# A nanobody against a Chloroflexota FHA domain

The surface covered by this nanobody was a patch of loops and β-strands on an FHA domain-containing protein from a Chloroflexota bacterium. It combined exposed aromatic rings with acidic side chains and backbone groups open to hydrogen bonding.

Target sequence: MDTFSTRHMDIQDSGSAMPDHLPPLESDQHILLVFTEQNQHIQFSLDHQMVLGRRCPDNSQPPDVDLATFGAYPAGVSRRHCVLRREAGKLIVMDLGSSNGTKVNDYRLTPHSPFQIVNGDALWLGRLQAWIYFKA

Starting nanobody: QVQLVESGGGLVQAGGSLRLSCAASGSISSMYALGWYRQAPGKQREVVATSYSGGRIMYADSVKGRFTISRDNDKNTVDLQMNNLKPEDTADYYCRATRRVGPVSSEEYWGQGTQVTVSS

The two are predicted to dock like this:
């Protein structure tokens, strides 16, 4: 008997589409992305690195984390947009030369340059925003 | 509520230095981010420098190596040391503080701004 559950965030007035509490992390190796405008979230295990992007039918090098279901294409997310990497207990993001760029909070990243993410930062792939959480 | 008041702006010749100070009416030690933004006439406001909780500091590319942000939790101030100033640094400079109030919710506080004019 298959049982699935979909967790929907409660929508609050005044633009707070976010939950009052975060979904629990499944392990110390998991990264949580929360997409407020899409009212969705995703977790994935990250032990070394994972490419984030948008899968296409004819893509010979797909991303490790496919963001297509979060509206990645209209938001300008590249097929291989950025990479998340763990280094010595830190989380690093690096833009892979994406068409529309990667931002952390208000700062646009230089392509191919490592940038440390801290818990609760806003990560932008083009116009797609996620809040990022992890066990440090 | 936290109130932010900037000071230290003024007129300076290119190549000179200024130190901006932002005084907070309450504790800044718990703030997620303390930063400086600027807005030149006819342009959009842009980030200059941010001091994040945990010690991460970020600078806009245009000021990296010339500007230094620092905080003093005892005095509840955040300062911006601006060296080797250029005419394109002319702008109103604003202090900003953010505090996390939920997992993805923040409160944001702005000062009224201080004018910096860099003459050639």
């Amino acid at each position: 008997m298959d049982t699935f559950s979909t967790r929907h965030m409660d929508i609050q007035d005044s633009g707070s589409a976010m939950p009052d509490h975060l979904p629990p992390l499944e392990s110390d190796q998991h990264i949580l992305l929360v997409f407020t405008e899409q009212n969705q979230h995703i977790q994935f295990s990250l032990d070394h690195q994972m490419v984030l992007g948008r899968r296409c039918p004819d893509n010979s090098q797909p991303p490790d984390v496919d963001l297509a279901t979060f509206g990645a294409y209209p938001a300008g997310v590249s097929r291989r947009h950025c990479v998340l990497r763990r280094e010595a207990g830190k989380l690093i993001v690096m833009d892979l030369g994406s068409s529309n760029g990667t931002k952390v909070n208000d700062y646009r990243l230089t392509p191919h340059s490592p940038f440390q993410i801290v818990n609760g930062d806003a990560l932008w792939l083009g116009r797609l925003q996620a809040w990022i959480y992890f066990k440090a | 509520q936290v109130q932010l008041v900037e000071s230290g702006g003024g007129l300076v010749q290119a190549g000179g230095s200024l130190r901006l100070s932002c005084a907070a009416s309450g504790s800044i030690s718990s703030m997620y981010a303390l930063g400086w933004y600027r807005q030149a006439p006819g342009k959009q406001r842009e980030v200059v420098a941010t001091s994040y909780s945990g010690g991460r500091i970020m600078y806009a590319d245009s000021v990296k190596g010339r500007f230094t942000i620092s905080r003093d939790n005892d005095k509840n101030t955040v300062d911006l040391q601006m060296n080797n100033l250029k005419p394109e640094d002319t702008a109103d400079y604003y202090c900003r503080a953010t505090r996390r109030v939920g997992p993805v919710s923040s409160e944001e506080y702005w000062g009224q701004g201080t004018q910096v004019t860099v003459s050639s």

Residues are numbered sequentially along each chain, not by an antibody scheme. All structures and outcomes here were computed, and remain predictions untested by experiment.

At the start, the binder's framework and CDR2 met the target's Asn105, Asp106, Tyr107 and the stretch from Phe115 to Asp121, while Tyr32 of CDR1 reached target Asn105 and Asp121. CDR3 touched the target at Asp106, Gly120, His21, Leu22, Trp131 and Tyr133. Each round edited the binder and compared the result with the reference, the best design up to that point.

## Round 1. Tyr59Arg and Arg96Tyr

Incorporating Tyr59Arg and Arg96Tyr was predicted to reduce affinity sharply. In CDR2, Tyr59 had only grazed the target's Tyr107, whereas Arg96 in CDR3 had formed a salt bridge with target Asp106. The variant could not be placed reliably. A neutral tyrosine cannot supply that charge pairing, a plausible cause, although the two edits were not separated.

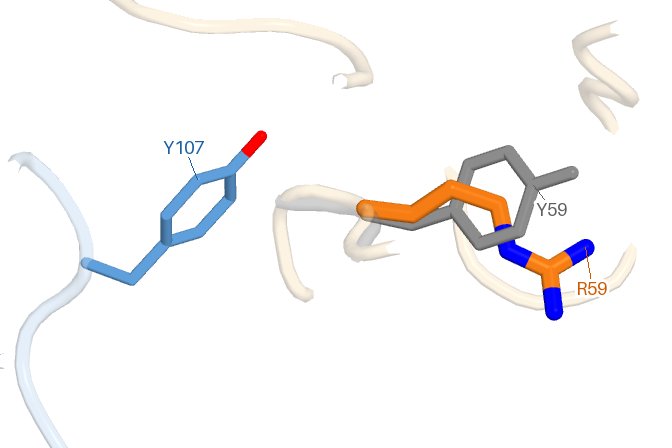
Tyr59Arg laid onto the reference pose near target Tyr107, with the old side chain gray, the new one orange and the target blue. Throughout, dashed lines are the polar contacts of just the one model drawn; the text follows the consensus of the predictions, so the two can differ.

## Round 2. Tyr59Trp and Arg100Ile

Tyr59Trp and Arg100Ile in the binder greatly weakened predicted binding. Arg100 of CDR3 had hydrogen-bonded to the backbone of target Gly120 and rested against Trp131. Isoleucine is shorter and has no side-chain donor, so it could not keep that bond. With no dependable pose, the bulkier ring at position 59 could not be excluded as a cause.

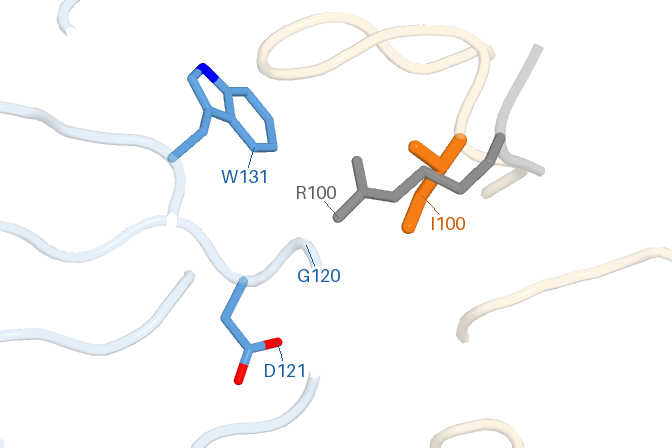
Arg100Ile laid onto the reference pose, with target Gly120, Asp121 and Trp131.

## Round 3. Thr50Asn and Tyr59Gly

Against the target, the Thr50Asn and Tyr59Gly variant performed worse than the reference in the model, and its placement was uncertain. Thr50 of CDR2 had lain against target Tyr107, hydrogen-bonding to it through both backbone and side chain. Asparagine may have fitted this close contact poorly, or glycine at position 59 may have loosened the neighbouring backbone.

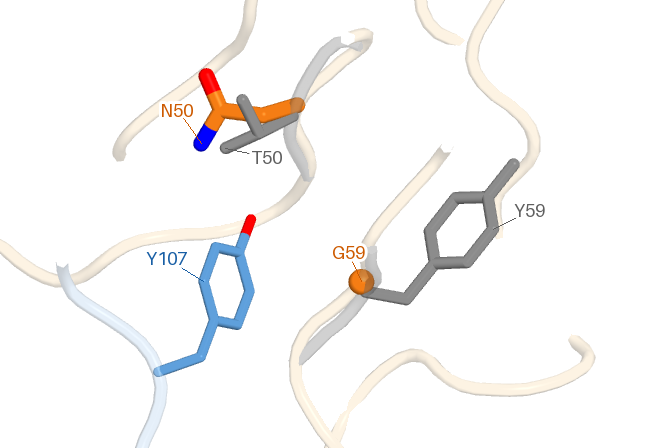
Thr50Asn and Tyr59Gly laid onto the reference pose beside target Tyr107.

## Round 4. Met58Ile, Val101Leu and Gly102Ser

Met58Ile, Val101Leu and Gly102Ser together brought essentially no change in predicted binding. Like methionine, Ile58 in CDR2 made a backbone hydrogen bond to target Tyr107 and nestled against it and Phe115. In CDR3, at positions previously without steady contacts, Leu101 reached target Phe4 and Ser102 brushed Asp20. The pose shifted: binder Tyr37 gained packing against target Asp106, while binder Tyr32 lost its bond to target Asn105. The edits were not kept.

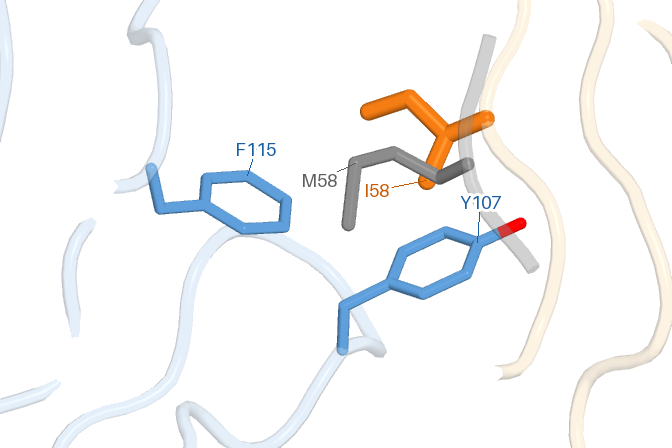
Met58Ile beside target Tyr107 and Phe115.

## Round 5. Tyr32Arg, Tyr52Phe and Tyr59Met

Computationally, the binder carrying Tyr32Arg, Tyr52Phe and Tyr59Met bound very unfavorably compared with the reference. Tyr32 had hydrogen-bonded to target Asn105 and Asp121, and Tyr52 of CDR2 had bonded to Asn105 while leaning on Tyr107. Two hydroxyls directed at Asn105 thus disappeared at once, along with the peripheral ring at position 59. No convincing pose emerged, and no single edit could be blamed.

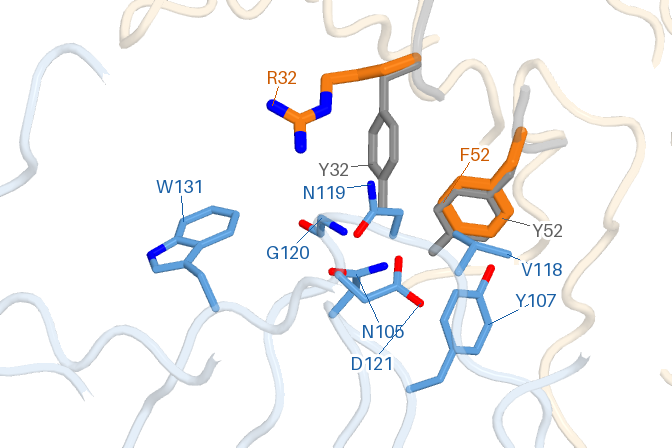
Tyr32Arg and Tyr52Phe laid onto the reference pose, with target residues including Asn105, Tyr107 and Asp121.

## Round 6. Ile57Leu

As a result of Ile57Leu, predicted affinity was neither gained nor lost. Although this CDR2 position lay between two contact residues, neither isomer touched the target steadily, which probably explained the indifference. The reference kept Ile57.

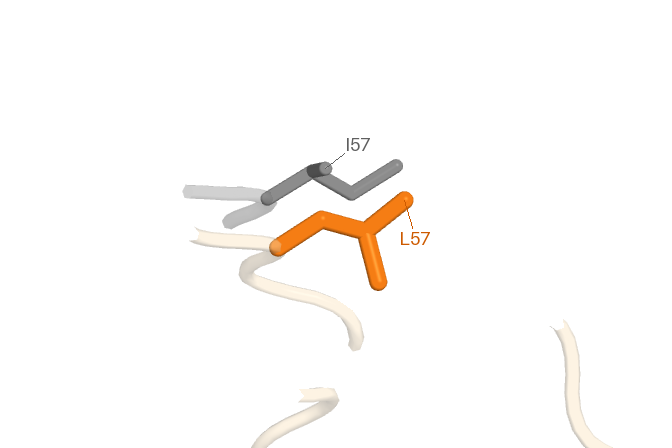
Ile57Leu, with no target residue close enough to be drawn.

## Round 7. Tyr52Asn

Incorporating Tyr52Asn was predicted to cut affinity severely, and left no trustworthy pose. Asparagine can form hydrogen bonds, but it probably lacked the reach to replace the tyrosine's bond to target Asn105, and it offered no ring to Tyr107. Polarity alone appeared insufficient here.

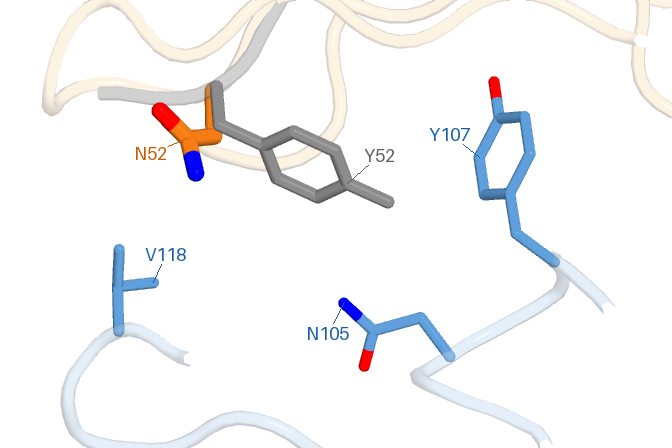
Tyr52Asn laid onto the reference pose, with target Asn105, Tyr107 and Val118.

## Round 8. Met58Lys

Met58Lys in the binder weakened modelled binding drastically, and the complex lost any well-defined arrangement. Methionine had lain against the rings of target Tyr107 and Phe115, contacts that isoleucine preserved in round 4. Lysine probably brought a charge that was costly to shield from water in this hydrophobic spot.

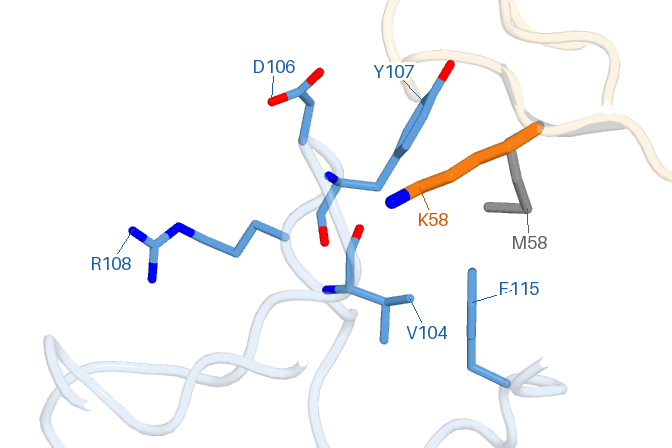
Met58Lys laid onto the reference pose, with target residues including Tyr107, Arg108 and Phe115.

## Round 9. Tyr32His, Thr50Phe and Val104Phe

The Tyr32His, Thr50Phe and Val104Phe variant was predicted to perform far worse than the reference. Phenylalanines replaced two compact residues, Thr50 against target Tyr107 and CDR3's Val104 against target Trp131, while histidine shortened the side chain that had reached target Asn105 and Asp121. Crowding was a reasonable suspicion, but without a reliable pose it could not be located.

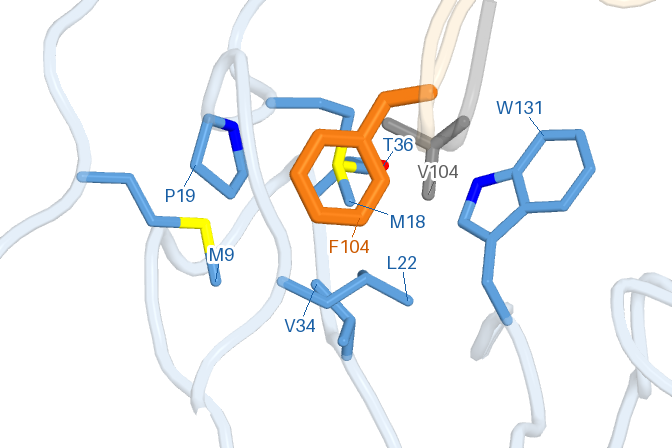
Val104Phe laid onto the reference pose, with target residues including Leu22, Val34 and Trp131.

## Round 10. Ser105Glu

Ser105Glu made no appreciable difference to computed binding. The CDR3 serine had no steady partner, and glutamate reached the target's Met9. That contact gave the carboxylate no complementary charge and apparently added little. The starting design remained the reference.

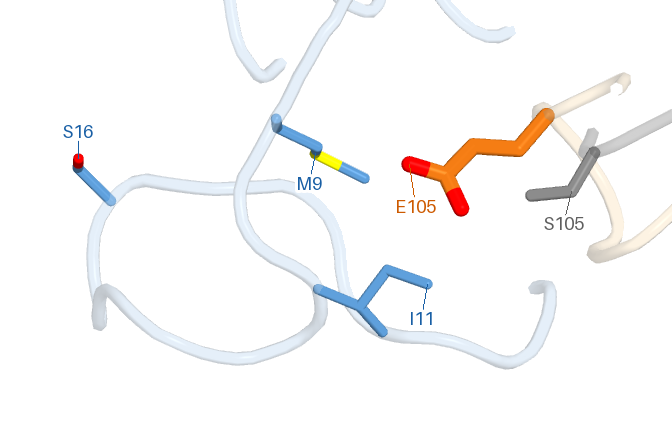
Ser105Glu near target Met9, Ile11 and Ser16.

## Round 11. Arg96Lys and Gly102Ser

Computationally, the binder carrying Arg96Lys and Gly102Ser bound favorably compared with the reference, and replaced it. Lys96 preserved the salt bridge to target Asp106, and position 102 still had no steady contact. As in round 4, binder Tyr37 gained packing against Asp106 and binder Tyr32 lost its bond to target Asn105. Lysine's smaller charged group may have fitted better, or serine may have restrained CDR3, but the contacts did not settle the matter.

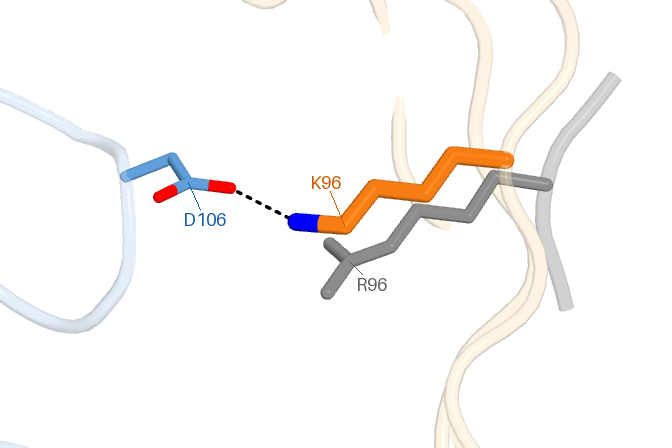
Arg96Lys beside target Asp106.

## Round 12. Ser106Ile

As a result of Ser106Ile, predicted affinity was gained, and the edit joined the reference. The CDR3 serine had merely skimmed target Trp131, whereas isoleucine packed against it. Covering the indole with a branched hydrocarbon probably accounted for the benefit. Binder Arg100 meanwhile left Trp131, settled against target Gly120 and hydrogen-bonded to Tyr133, and binder Tyr32 recovered its bond to target Asn105.

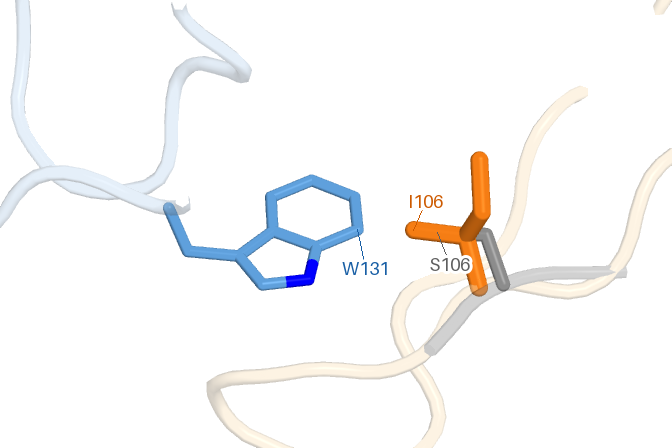
Ser106Ile beside target Trp131.

## Round 13. Lys96Arg, Ser102Gly and Ile106Leu

Incorporating Lys96Arg, Ser102Gly and Ile106Leu was predicted to reduce affinity. Arg96 still paired with target Asp106, Gly102 made no steady contact, and Leu106 still covered target Trp131, but the pose shifted. Binder Pro103 lost its packing against target Tyr133 and met Asp20 and His21, and binder Val104 lost a backbone hydrogen bond to Trp131. CDR3 seemed less well seated, whether from undoing round 11 or from leucine's different branching.

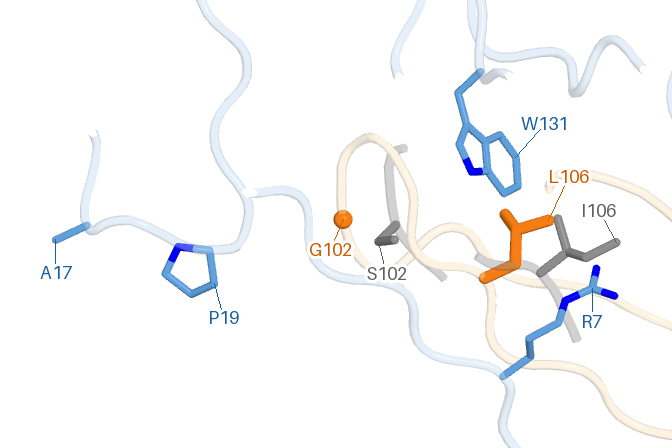
Ile106Leu and Ser102Gly, with target Arg7, Ala17, Pro19 and Trp131.

## Round 14. Tyr32Glu, Met58Ile and Val101Leu

Tyr32Glu, Met58Ile and Val101Leu in the binder strengthened predicted binding, and all were carried forward. Glu32 gave up the tyrosine's hydrogen bonds to target Asn105 and Asp121 and only lightly touched Gly120. Ile58 retained methionine's contacts with target Tyr107 and Phe115, and position 101 remained without a steady partner. These contacts did not explain the gain. The latter two edits had appeared in the neutral round 4, which hinted at Glu32, but the background differed.

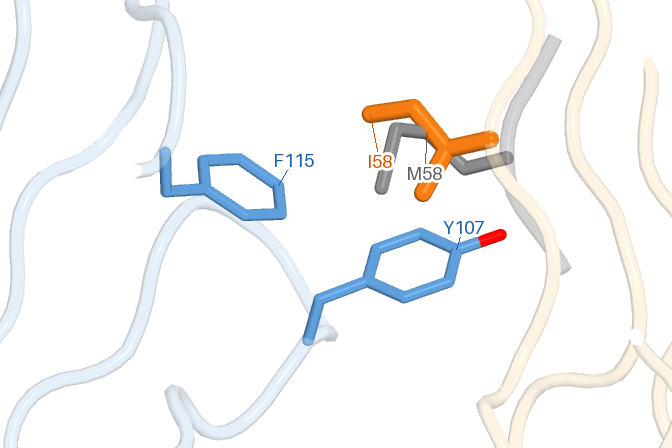
Met58Ile with target Tyr107 and Phe115.

## Round 15. Tyr52Arg

Against the target, the Tyr52Arg variant performed worse than the reference in the model. Arginine exchanged the hydrogen bond to target Asn105 for packing against Val118 and a salt bridge with Asp121. Binder Arg56 already engaged both, so a second cation may have been redundant or repulsive. Together with round 7, this suggested that tyrosine's particular shape and bond to Asn105 mattered.

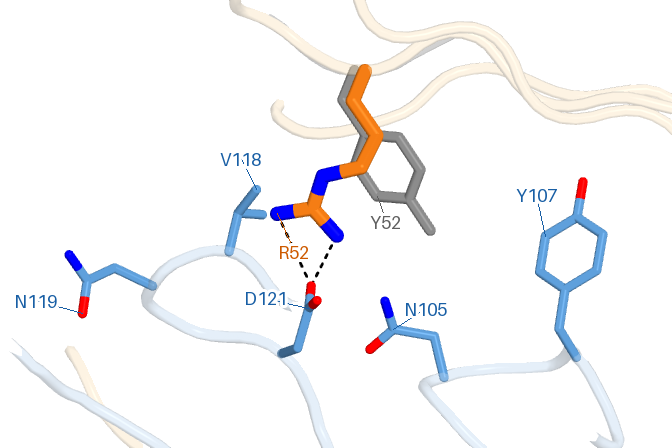
Tyr52Arg, with target residues including Asn105, Val118 and Asp121.

## Round 16. Arg56Lys

Arg56Lys gave a much worse predicted binder. This CDR2 arginine had hydrogen-bonded to the backbone of target Gln116, lain along Val118 and formed a salt bridge with Asp121. The variant adopted a different pose, with Lys56 against target Asp106. Lysine kept the charge, but its single amino group probably could not bridge the partners that the broad guanidinium had held together.

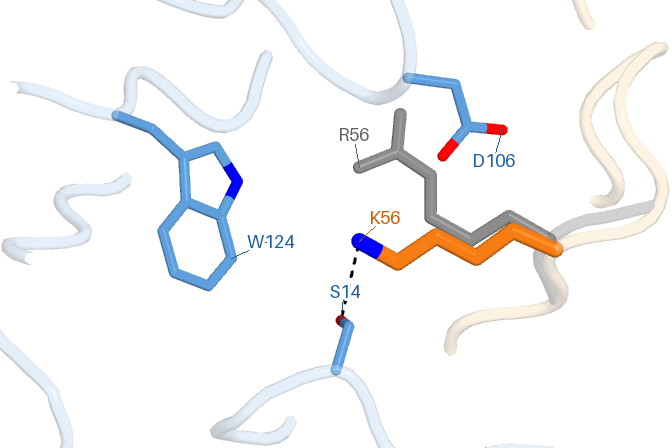
Arg56Lys with the earlier binder laid onto the new pose, showing target Ser14, Asp106 and Trp124.

## The final design and what the target favored

The best design came from round 14 and carried Tyr32Glu, Met58Ile, Arg96Lys, Val101Leu, Gly102Ser and Ser106Ile. It was predicted to bind far better than the start, with a confidently modelled interface.

Final nanobody: QVQLVESGGGLVQAGGSLRLSCAASGSISSMEALGWYRQAPGKQREVVATSYSGGRIIYADSVKGRFTISRDNDKNTVDLQMNNLKPEDTADYYCKATRRLSPVSIEEYWGQGTQVTVSS

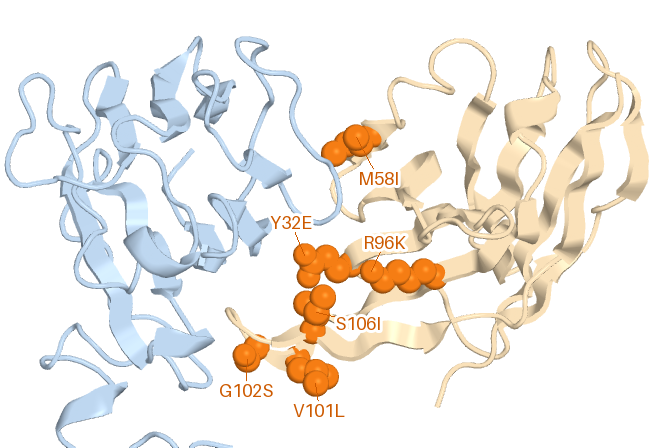
The final complex, with the target pale blue, the binder pale orange and side chains that differ from the start as orange spheres.

Around the target's Asn105, Asp106 and Tyr107, the predictions favored a compact threonine at binder position 50, tyrosine at 52, and a hydrophobic isoleucine or methionine at 58, which also met target Phe115. Framework residues Tyr37 and Val47 supported this region and Asp61 bonded to target Thr110, though none was varied. Each of two target aspartates had a cationic partner: Asp106 accepted lysine or arginine at binder position 96, with lysine in the best design, while Asp121 was best served by arginine at 56.

Along the target's strands, the favored CDR3 kept Arg100 bonded to target Gly120 and Tyr133. Its Pro103, Val104 and Ile106 together covered target Leu22, Val34, Trp131 and Tyr133, with the first two also supplying backbone hydrogen bonds. The hydrogen bonds of binder Tyr32 appeared dispensable, and positions 57 and 105 tolerated the edits tried.

The predictions argued most directly against lysine at binder position 56 or 58, and against asparagine or arginine at 52. Combined edits also counselled caution about removing the charge at 96 or 100, enlarging 50 or 104, and replacing Tyr59, although none of those effects was isolated.